# Nanobody variants against the bleomycin resistance protein

The nanobody covers a surface of the bleomycin resistance protein from Pseudomonadota where strands bearing aromatic side chains meet two loops, one presenting phenylalanines and the other histidines and an aspartate. All structures are computed, as is every judgment of stronger, weaker or unchanged binding; nothing is measured.

Target sequence: MHLARAIPIIRIFSEQKAREFYVDFLGFTVEWEHRFDENFPLYAQVRRSDLILHLSEHHGDATPGSTIFVPMHDIDALHAELQRKDYKYGKPGVETLPWGRVLETVDPFGNRIRFCESPKGE

Starting nanobody: EVQLVESGGGLVQPGRSLTLSCAASGSISSKSPAGWYRQAPGKQRELVAAIAHDGAYYADSVKGRFTISRDNAKNSIYLQMNSLRPEDTALYYCARIRYGEEIEYYWGQGTQVTVSS

Folding the sequences together gives this model.
């Protein structure tokens, strides 16, 4: 038996605001999306690097206010990238903690991604 | 291999009822998103009703008259069509959707519903 990587399902409430945050701000690419009809809830797959997320407007797919933890390299490069962008809801800083350097983002719906670069020598 | 088989279509008079069934076989979750679509001659295929784990959705033209449901044990979805009208005449298709790294659509062959005096 083989378990593959998890794909978190993130609760969203607006396609436009989700695109502003995940695509325009965080640099994800939309790989595919689905609606049963044009006024029905969106379900989409987005990717950046090895991180895949599903974004869902379906109220039963996920609880809003989720948090995911994302290990990464080069957190200062991500921080600099985000500081250059024109995202109006606030830009995260980098906090140094015993287990790593952390950059936490909060989407318009209250969902969080905690990017973390482990301490040197880990 | 996923296969969808529709049944229950036919010729009925206006105001009567029909129940469409769609049974799925193969490796697809009984809880996967599913829907009924219809296509009348010379028109584009349109959504009639859809069901996901968060509930059911209906086109405005059928709301209050049609009900979609599912039976997870039989891996089947149903469309109860009440108060049928001539404008409901169409070929009705069952669809199932698999979300994965690629999105996949599965369609049945269709079952004809004709509402005529």
């Amino acid at each position: 038996m083989h378990l593959a990587r998890a794909i978190p399902i993130i609760r969203i409430f607006s396609e436009q605001k989700a695109r502003e945050f995940y695509v325009d701000f965080l640099g994800f690419t939309v790989e595919w999306e689905h609606r049963f009809d044009e006024n029905f809830p969106l379900y989409a797959q987005v990717r950046r690097s090895d991180l895949i997320l599903h974004l869902s407007e379906h109220h039963g797919d996920a609880t809003p206010g989720s948090t995911i933890f994302v290990p990464m390299h080069d957190i200062d490069a991500l921080h600099a990238e985000l500081q250059r962008k024109d995202y109006k809801y606030g830009k995260p800083g980098v906090e140094t903690l015993p287990w790593g350097r952390v950059l936490e983002t909060v989407d318009p719906f209250g969902n969080r991604i905690r990017f973390c670069e482990s301490p040197k020598g880990e | 291999e996923v296969q969808l088989v529709e049944s229950g279509g036919g010729l009925v008079q206006p105001g009567r009822s029909l129940t469409l069934s769609c049974a799925a076989s193969g490796s697809i979750s009984s809880k996967s998103p599913a829907g009924w679509y219809r296509q009348a001659p010379g028109k584009q295929r349109e959504l009639v009703a859809a069901i996901a784990h968060d509930g059911a959705y209906y086109a405005d033209s059928v709301k209050g008259r049609f009900t979609i449901s599912r039976d997870n044990a039989k891996n089947s979805i149903y469309l109860q069509m009440n108060s049928l009208r001539p404008e409901d005449t169409a070929l009705y298709y069952c669809a199932r959707i698999r979300y994965g790294e690629e999105i996949e659509y599965y369609w049945g062959q269709g079952t004809q519903v004709t509402v005529s005096s």

Numbering runs sequentially along each chain, without an antibody scheme. Each trial edits the parent, the best design so far. Target residues are labelled as such, and all others belong to the binder.

At the start, binder Pro33, Leu47, Ala50 and Ile97 surround target Phe36, whose backbone forms a hydrogen bond with binder Tyr37. Of the nanobody's three binding loops, CDR2 reaches target Phe40, Pro41 and His58 through Asp61, while CDR3 lies across target Trp32 and His34.

## The polar loop and the ends of the site

In trial 1, Gly55Glu+Glu101Met scores above the starting design. Glu55 rests against target His59, where glycine has no stable contact. Met101 gives up a salt bridge to target Arg5 and adds packing against target Ile7, retaining the backbone hydrogen bonds to target Trp32 and Gln45. Nearby, binder Ala52 meets target His58, while binder Asp54 loses its hydrogen bond and packing there. The new packing may outweigh the losses, but neither edit is tested alone. Both carry forward.

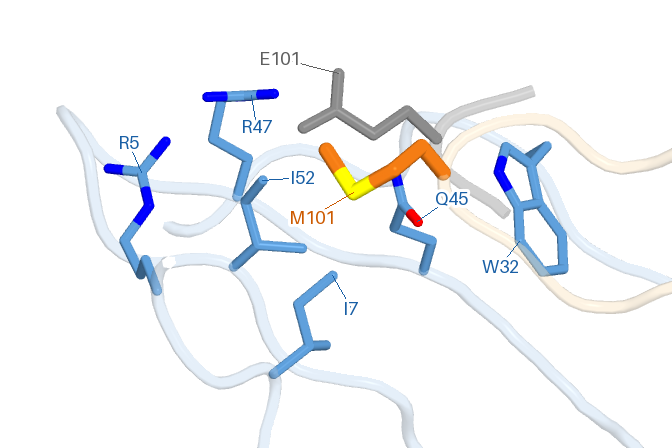
Glu101Met, with the old side chain in gray and the new in orange, among blue target residues including Arg5, Ile7 and Ile52. Only one of the repeated predictions is pictured each time, with dashes for its possible hydrogen bonds; only those that persist from model to model count as bonds in the text.

Trial 2, His53Asn+Met101Glu, scores above its parent. Like histidine, Asn53 lies against target Gly60 and hydrogen-bonds to target Asp61, and it adds a bond to the backbone of target His59. The restored Glu101 keeps its backbone bonds and target Ile7 but loses target Ile52, and binder Glu55 slips off target His59. A compact amide plausibly suits this polar loop, although the edits are not separated. The parent is now the start with His53Asn+Gly55Glu.

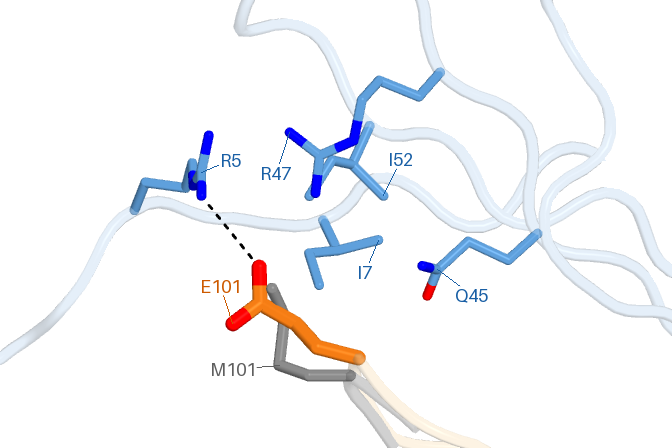
Met101Glu beside target Arg5, Ile7, Gln45 and Ile52.

With Tyr57Ile+Glu101Asn, trial 3 scores below the parent. Ile57 stays on target Phe40 but exchanges target Pro41 for Asn39. The shorter Asn101 preserves the backbone bonds without reaching target Ile7. Either loss of packing could account for the decline.

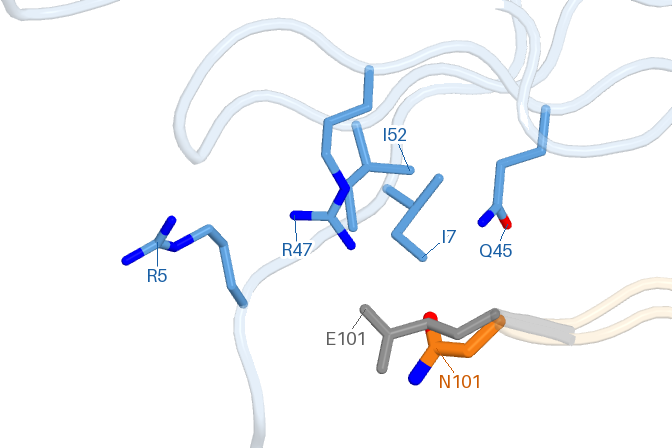
Glu101Asn with target Arg5, Ile7, Gln45 and Ile52.

Tyr57Asp+Tyr58Trp scores about level with the parent in trial 4 and is not kept. Asp57 touches target Phe40 but not Pro41, Trp58 only grazes target Phe40 as tyrosine does, and binder Glu55 regains target His59. An aromatic ring at position 57 appears dispensable in this combination.

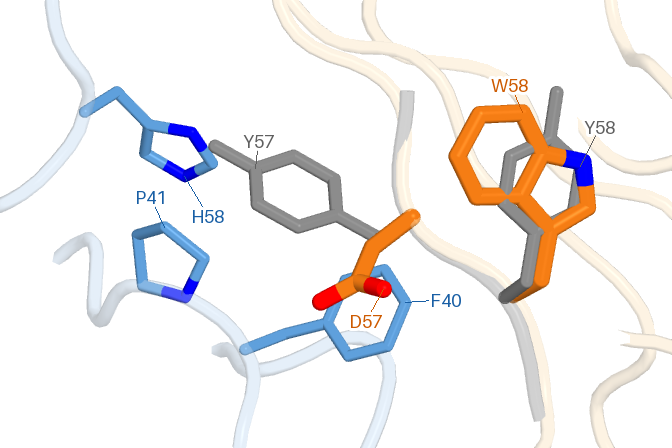
Tyr57Asp+Tyr58Trp near target Phe40, Pro41 and His58.

Trial 5 introduces Ala34Ile+Asn53Arg and scores far below the parent. Arg53 forms a salt bridge with target Asp61 and leans on target His58 and His59, but loses asparagine's hydrogen bond to the loop backbone and its contact with target Gly60. Binder residue 34 remains marginal to target Phe36. Arginine may be too long for a close fit, or isoleucine may disturb the nanobody's own packing.

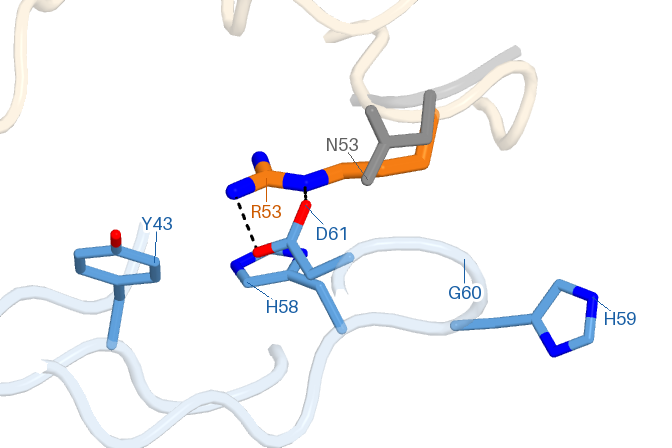
Asn53Arg and the target loop from His58 to Asp61.

Asn53Lys+Ile103Thr, in trial 6, also scores far below the parent. The complex cannot be modelled reliably, so the new contacts are unknown. The edits replace both the amide that bonds to target His59 and Asp61 and a hydrophobic side chain covering target Trp32 and His34, and either could matter.

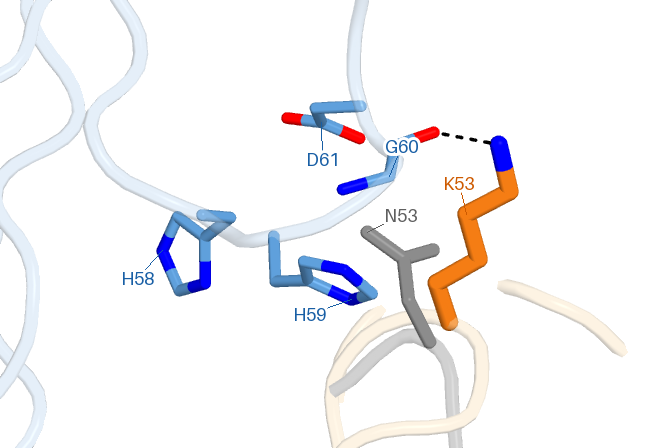
Asn53Lys with target His58, His59, Gly60 and Asp61.

## The aromatic surface around target His34 and Phe36

In trial 7, Ala50Met+Ile97Ser scores far below the parent. Both original residues contact target Phe36, and Ile97 also meets target His34. The variant has no dependable placement on the target, so crowding by methionine and loss of hydrophobic cover with serine remain conjectures.

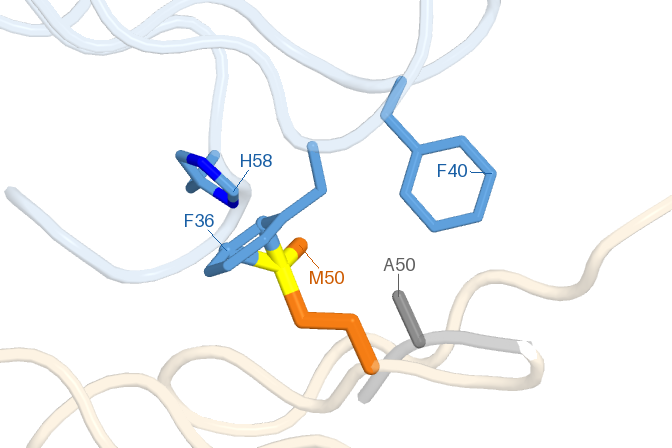
Ala50Met shown with target Phe36, Phe40 and His58.

Trial 8, Ala34Asn+Tyr99Leu, comes in below the parent. Leu99 still sits against target Trp32, His34 and Tyr43 but cannot supply tyrosine's hydrogen bond to target His34. Binder Tyr105 picks up a bond to that histidine, apparently without making up the difference. Asn34, like alanine, hardly reaches target Phe36.

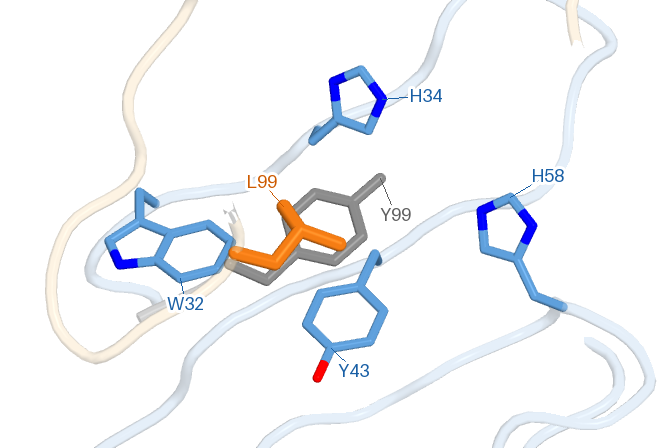
Tyr99Leu among target Trp32, His34 and Tyr43.

Glu55Asp+Tyr99Phe likewise scores below the parent in trial 9. Either acid at position 55 only brushes target His59. Phe99 retains the aromatic packing but lacks the hydroxyl, and the hydrogen bond to target His34 again passes to binder Tyr105. Together with trial 8, this suggests that the hydroxyl matters, though both trials include a second edit.

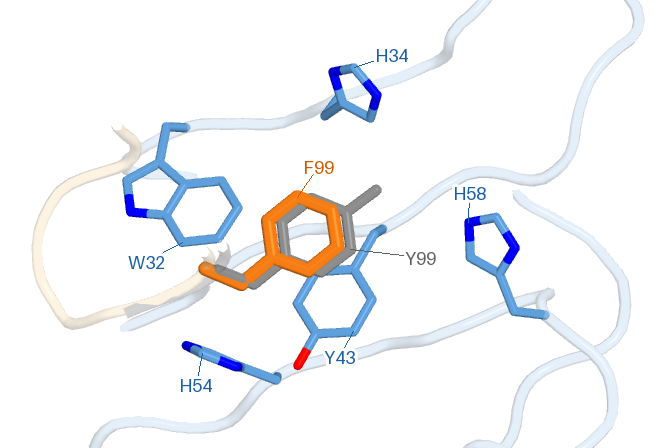
Tyr99Phe beside target Trp32, His34, Tyr43 and His54.

For Pro33Leu+Tyr58Gln, trial 10, the score is below the parent's. Leu33 takes over proline's contact with target Phe36, and binder residue 58 stays at the fringe of target Phe40. The contacts do not explain the drop.

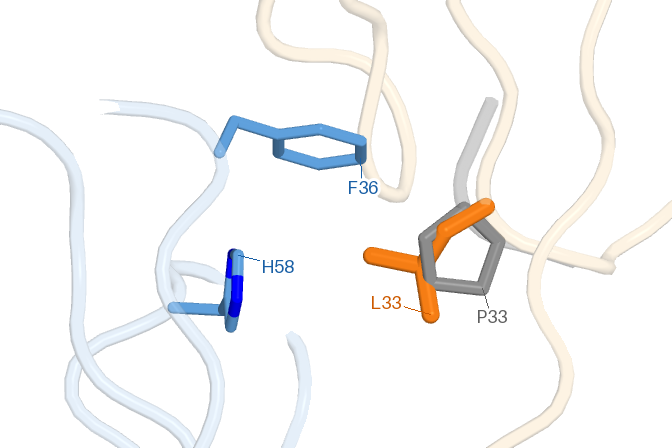
Pro33Leu near target Phe36 and His58.

Trial 11 makes Ile97Val+Ile103Leu and scores above the parent. Val97 keeps the contacts with target His34 and Phe36, and Leu103 those with target Trp32 and His34, while binder Glu55 settles back on target His59. Because both edited positions keep their partners, the gain may reflect a better fit of hydrophobic shapes against the rings. Both edits enter the parent, with their separate contributions unknown.

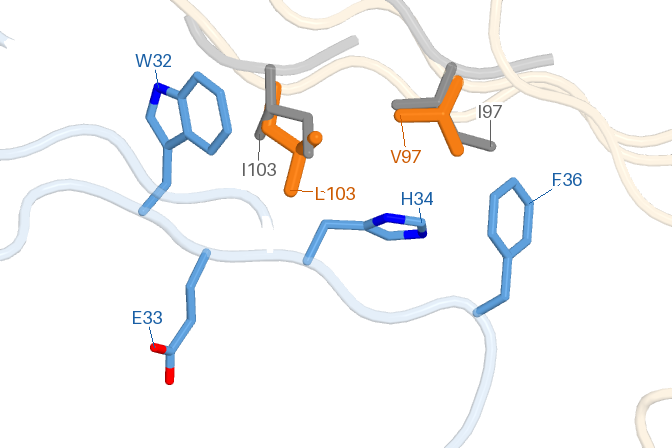
Ile97Val+Ile103Leu with target Trp32, Glu33, His34 and Phe36.

Ala50Ser+Tyr99His scores far below this new parent in trial 12. Ser50 retains alanine's contacts with target Phe36 and Phe40 but brings a hydroxyl to these nonpolar rings. His99 still hydrogen-bonds to target His34, yet no longer packs against it. Added polarity at one position or a smaller ring at the other could be responsible.

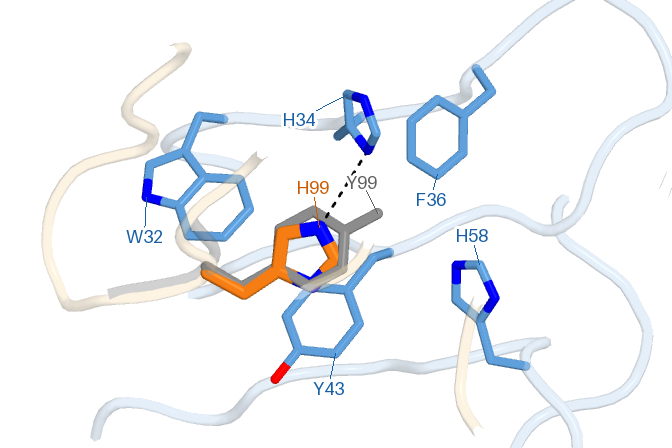
Tyr99His among target Trp32, His34, Phe36 and Tyr43.

## The CDR2 flank and the CDR3 face

In trial 13, Tyr57Trp+Tyr105Ser scores roughly even with the parent, which is retained. Trp57 holds target Phe40 without Pro41, Ser105 loses steady contact with target His34, and binder Ala52 leaves target His58. These contacts seem secondary, unless the larger ring offsets their loss.

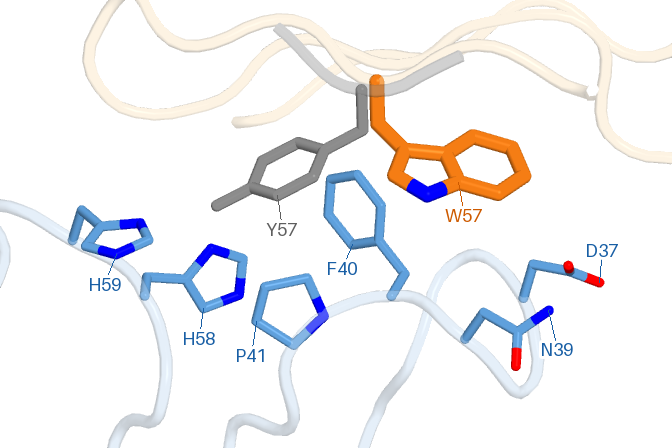
Tyr57Trp beside target Asp37, Asn39, Phe40 and Pro41.

Glu55Leu+Tyr99His puts trial 14 far below the parent. Leu55 contacts target His59 as glutamate does, and His99 keeps all of tyrosine's partners, including the hydrogen bond. Binder Ala52 loses target His58, but trial 13 tolerates that, so the contacts offer little explanation. Both designs with His99 fare badly, suggesting that histidine is a poor substitute here.

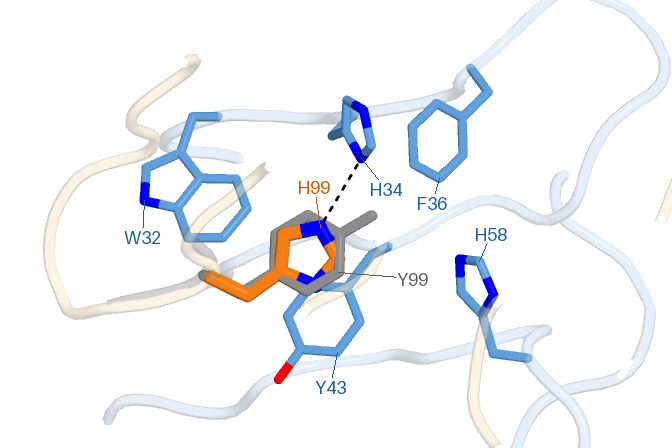
Tyr99His with target Trp32, His34, Tyr43 and His58.

Trial 15, Ala52Gln+Tyr58Val, scores below the parent. Gln52 keeps alanine's packing and adds hydrogen bonds to target His58 and Asp61, while Val58 remains peripheral. However, binder Val97 loses target Phe36 and binder Glu101 loses target Ile7. The longer glutamine may gain its local bonds by shifting the nanobody away from packing elsewhere.

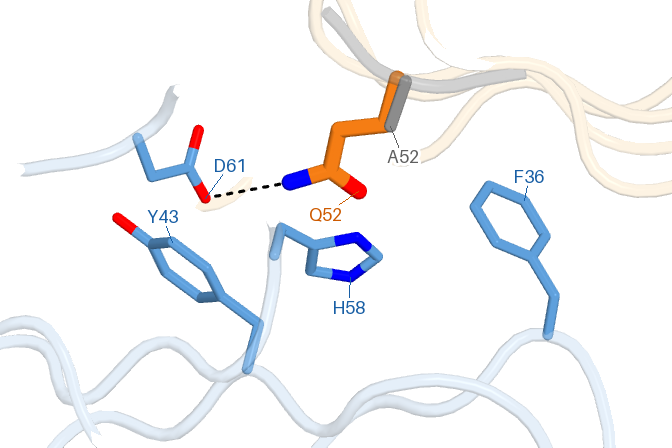
Ala52Gln near target Phe36, Tyr43, His58 and Asp61.

## CDR1 and the strand bearing target Trp32

With Gly35Asn+Leu103Tyr, trial 16 scores far below the parent. Asn35 presses against target Phe36, which glycine scarcely meets, and Tyr103 keeps leucine's contacts with target Trp32 and His34. Binder Tyr99 also gains target His58. Both edits add bulk, so the extra contacts may reflect crowding.

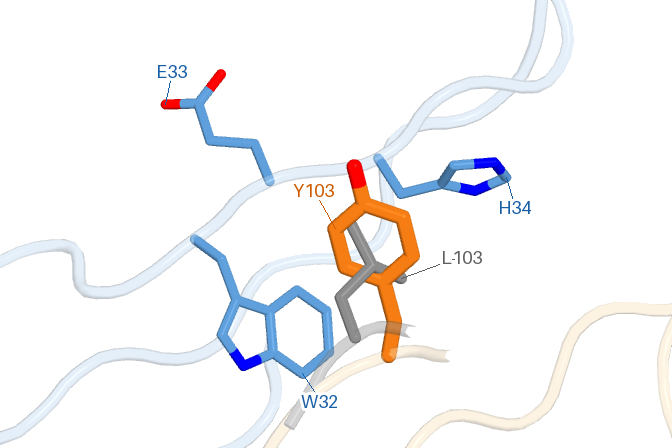
Leu103Tyr alongside target Trp32, Glu33 and His34.

Ala34Pro+Glu102Asp scores below the parent in trial 17. Before and after, these positions only skim target Phe36 and Trp32, respectively. Yet binder Tyr37 loses its hydrogen bond to the backbone of target Phe36, and binder Ala50 loses target Phe40. An indirect effect is plausible, perhaps from proline distorting the neighboring backbone.

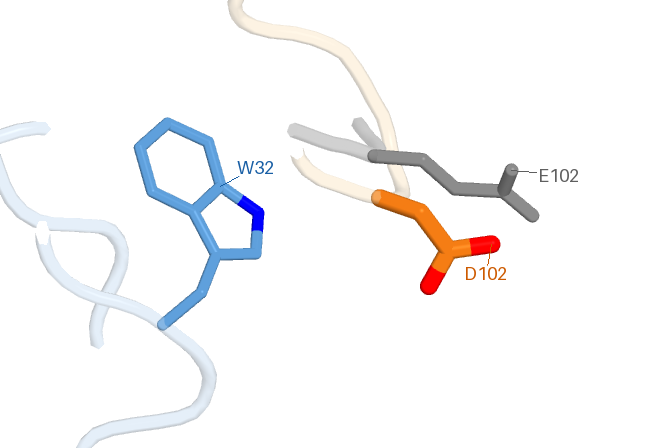
Glu102Asp beside target Trp32.

## The whole interface

The best design is that of trial 11, which carries His53Asn+Gly55Glu+Ile97Val+Ile103Leu. It scores far above the start, and its interface is predicted with moderate confidence.

Final nanobody: EVQLVESGGGLVQPGRSLTLSCAASGSISSKSPAGWYRQAPGKQRELVAAIANDEAYYADSVKGRFTISRDNAKNSIYLQMNSLRPEDTALYYCARVRYGEELEYYWGQGTQVTVSS

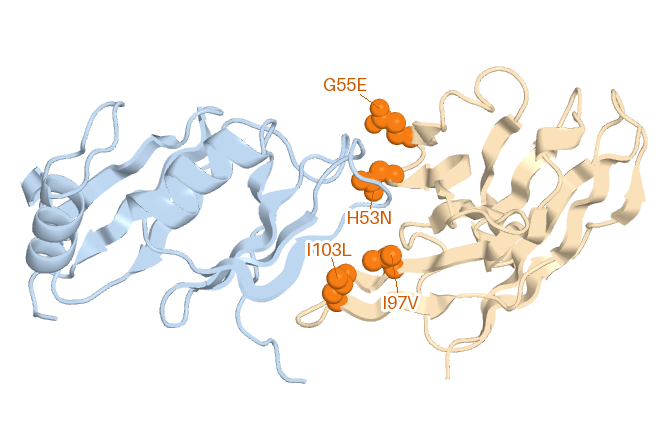
The final complex, with the target in pale blue, the binder in pale orange and side chains that differ from the start as orange spheres.

The predictions favor close, mostly hydrophobic cover of the target's aromatic residues, although paired edits leave individual preferences tentative. Compact Pro33, Ala50 and Val97 join Leu47 around target Phe36, with Gly35 leaving room and Tyr37 bonding to the target backbone. Over target Trp32 and His34, the preferred residues are an aliphatic leucine at 103 and a tyrosine at 99, which supplies both ring and hydroxyl. Position 101 makes its backbone hydrogen bonds with each side chain tried.

At the target's polar loop, the predictions favor a small Ala52, a short, neutral, hydrogen-bonding Asn53, and Glu55 beside target His59. Binder positions 57, 58 and 105 accept some substitutions. The predictions weigh against designs with long cationic side chains at 53, replacements for Tyr99 or Ala34, or added bulk or polarity against the aromatic patch, even when these bring a new hydrogen bond or salt bridge.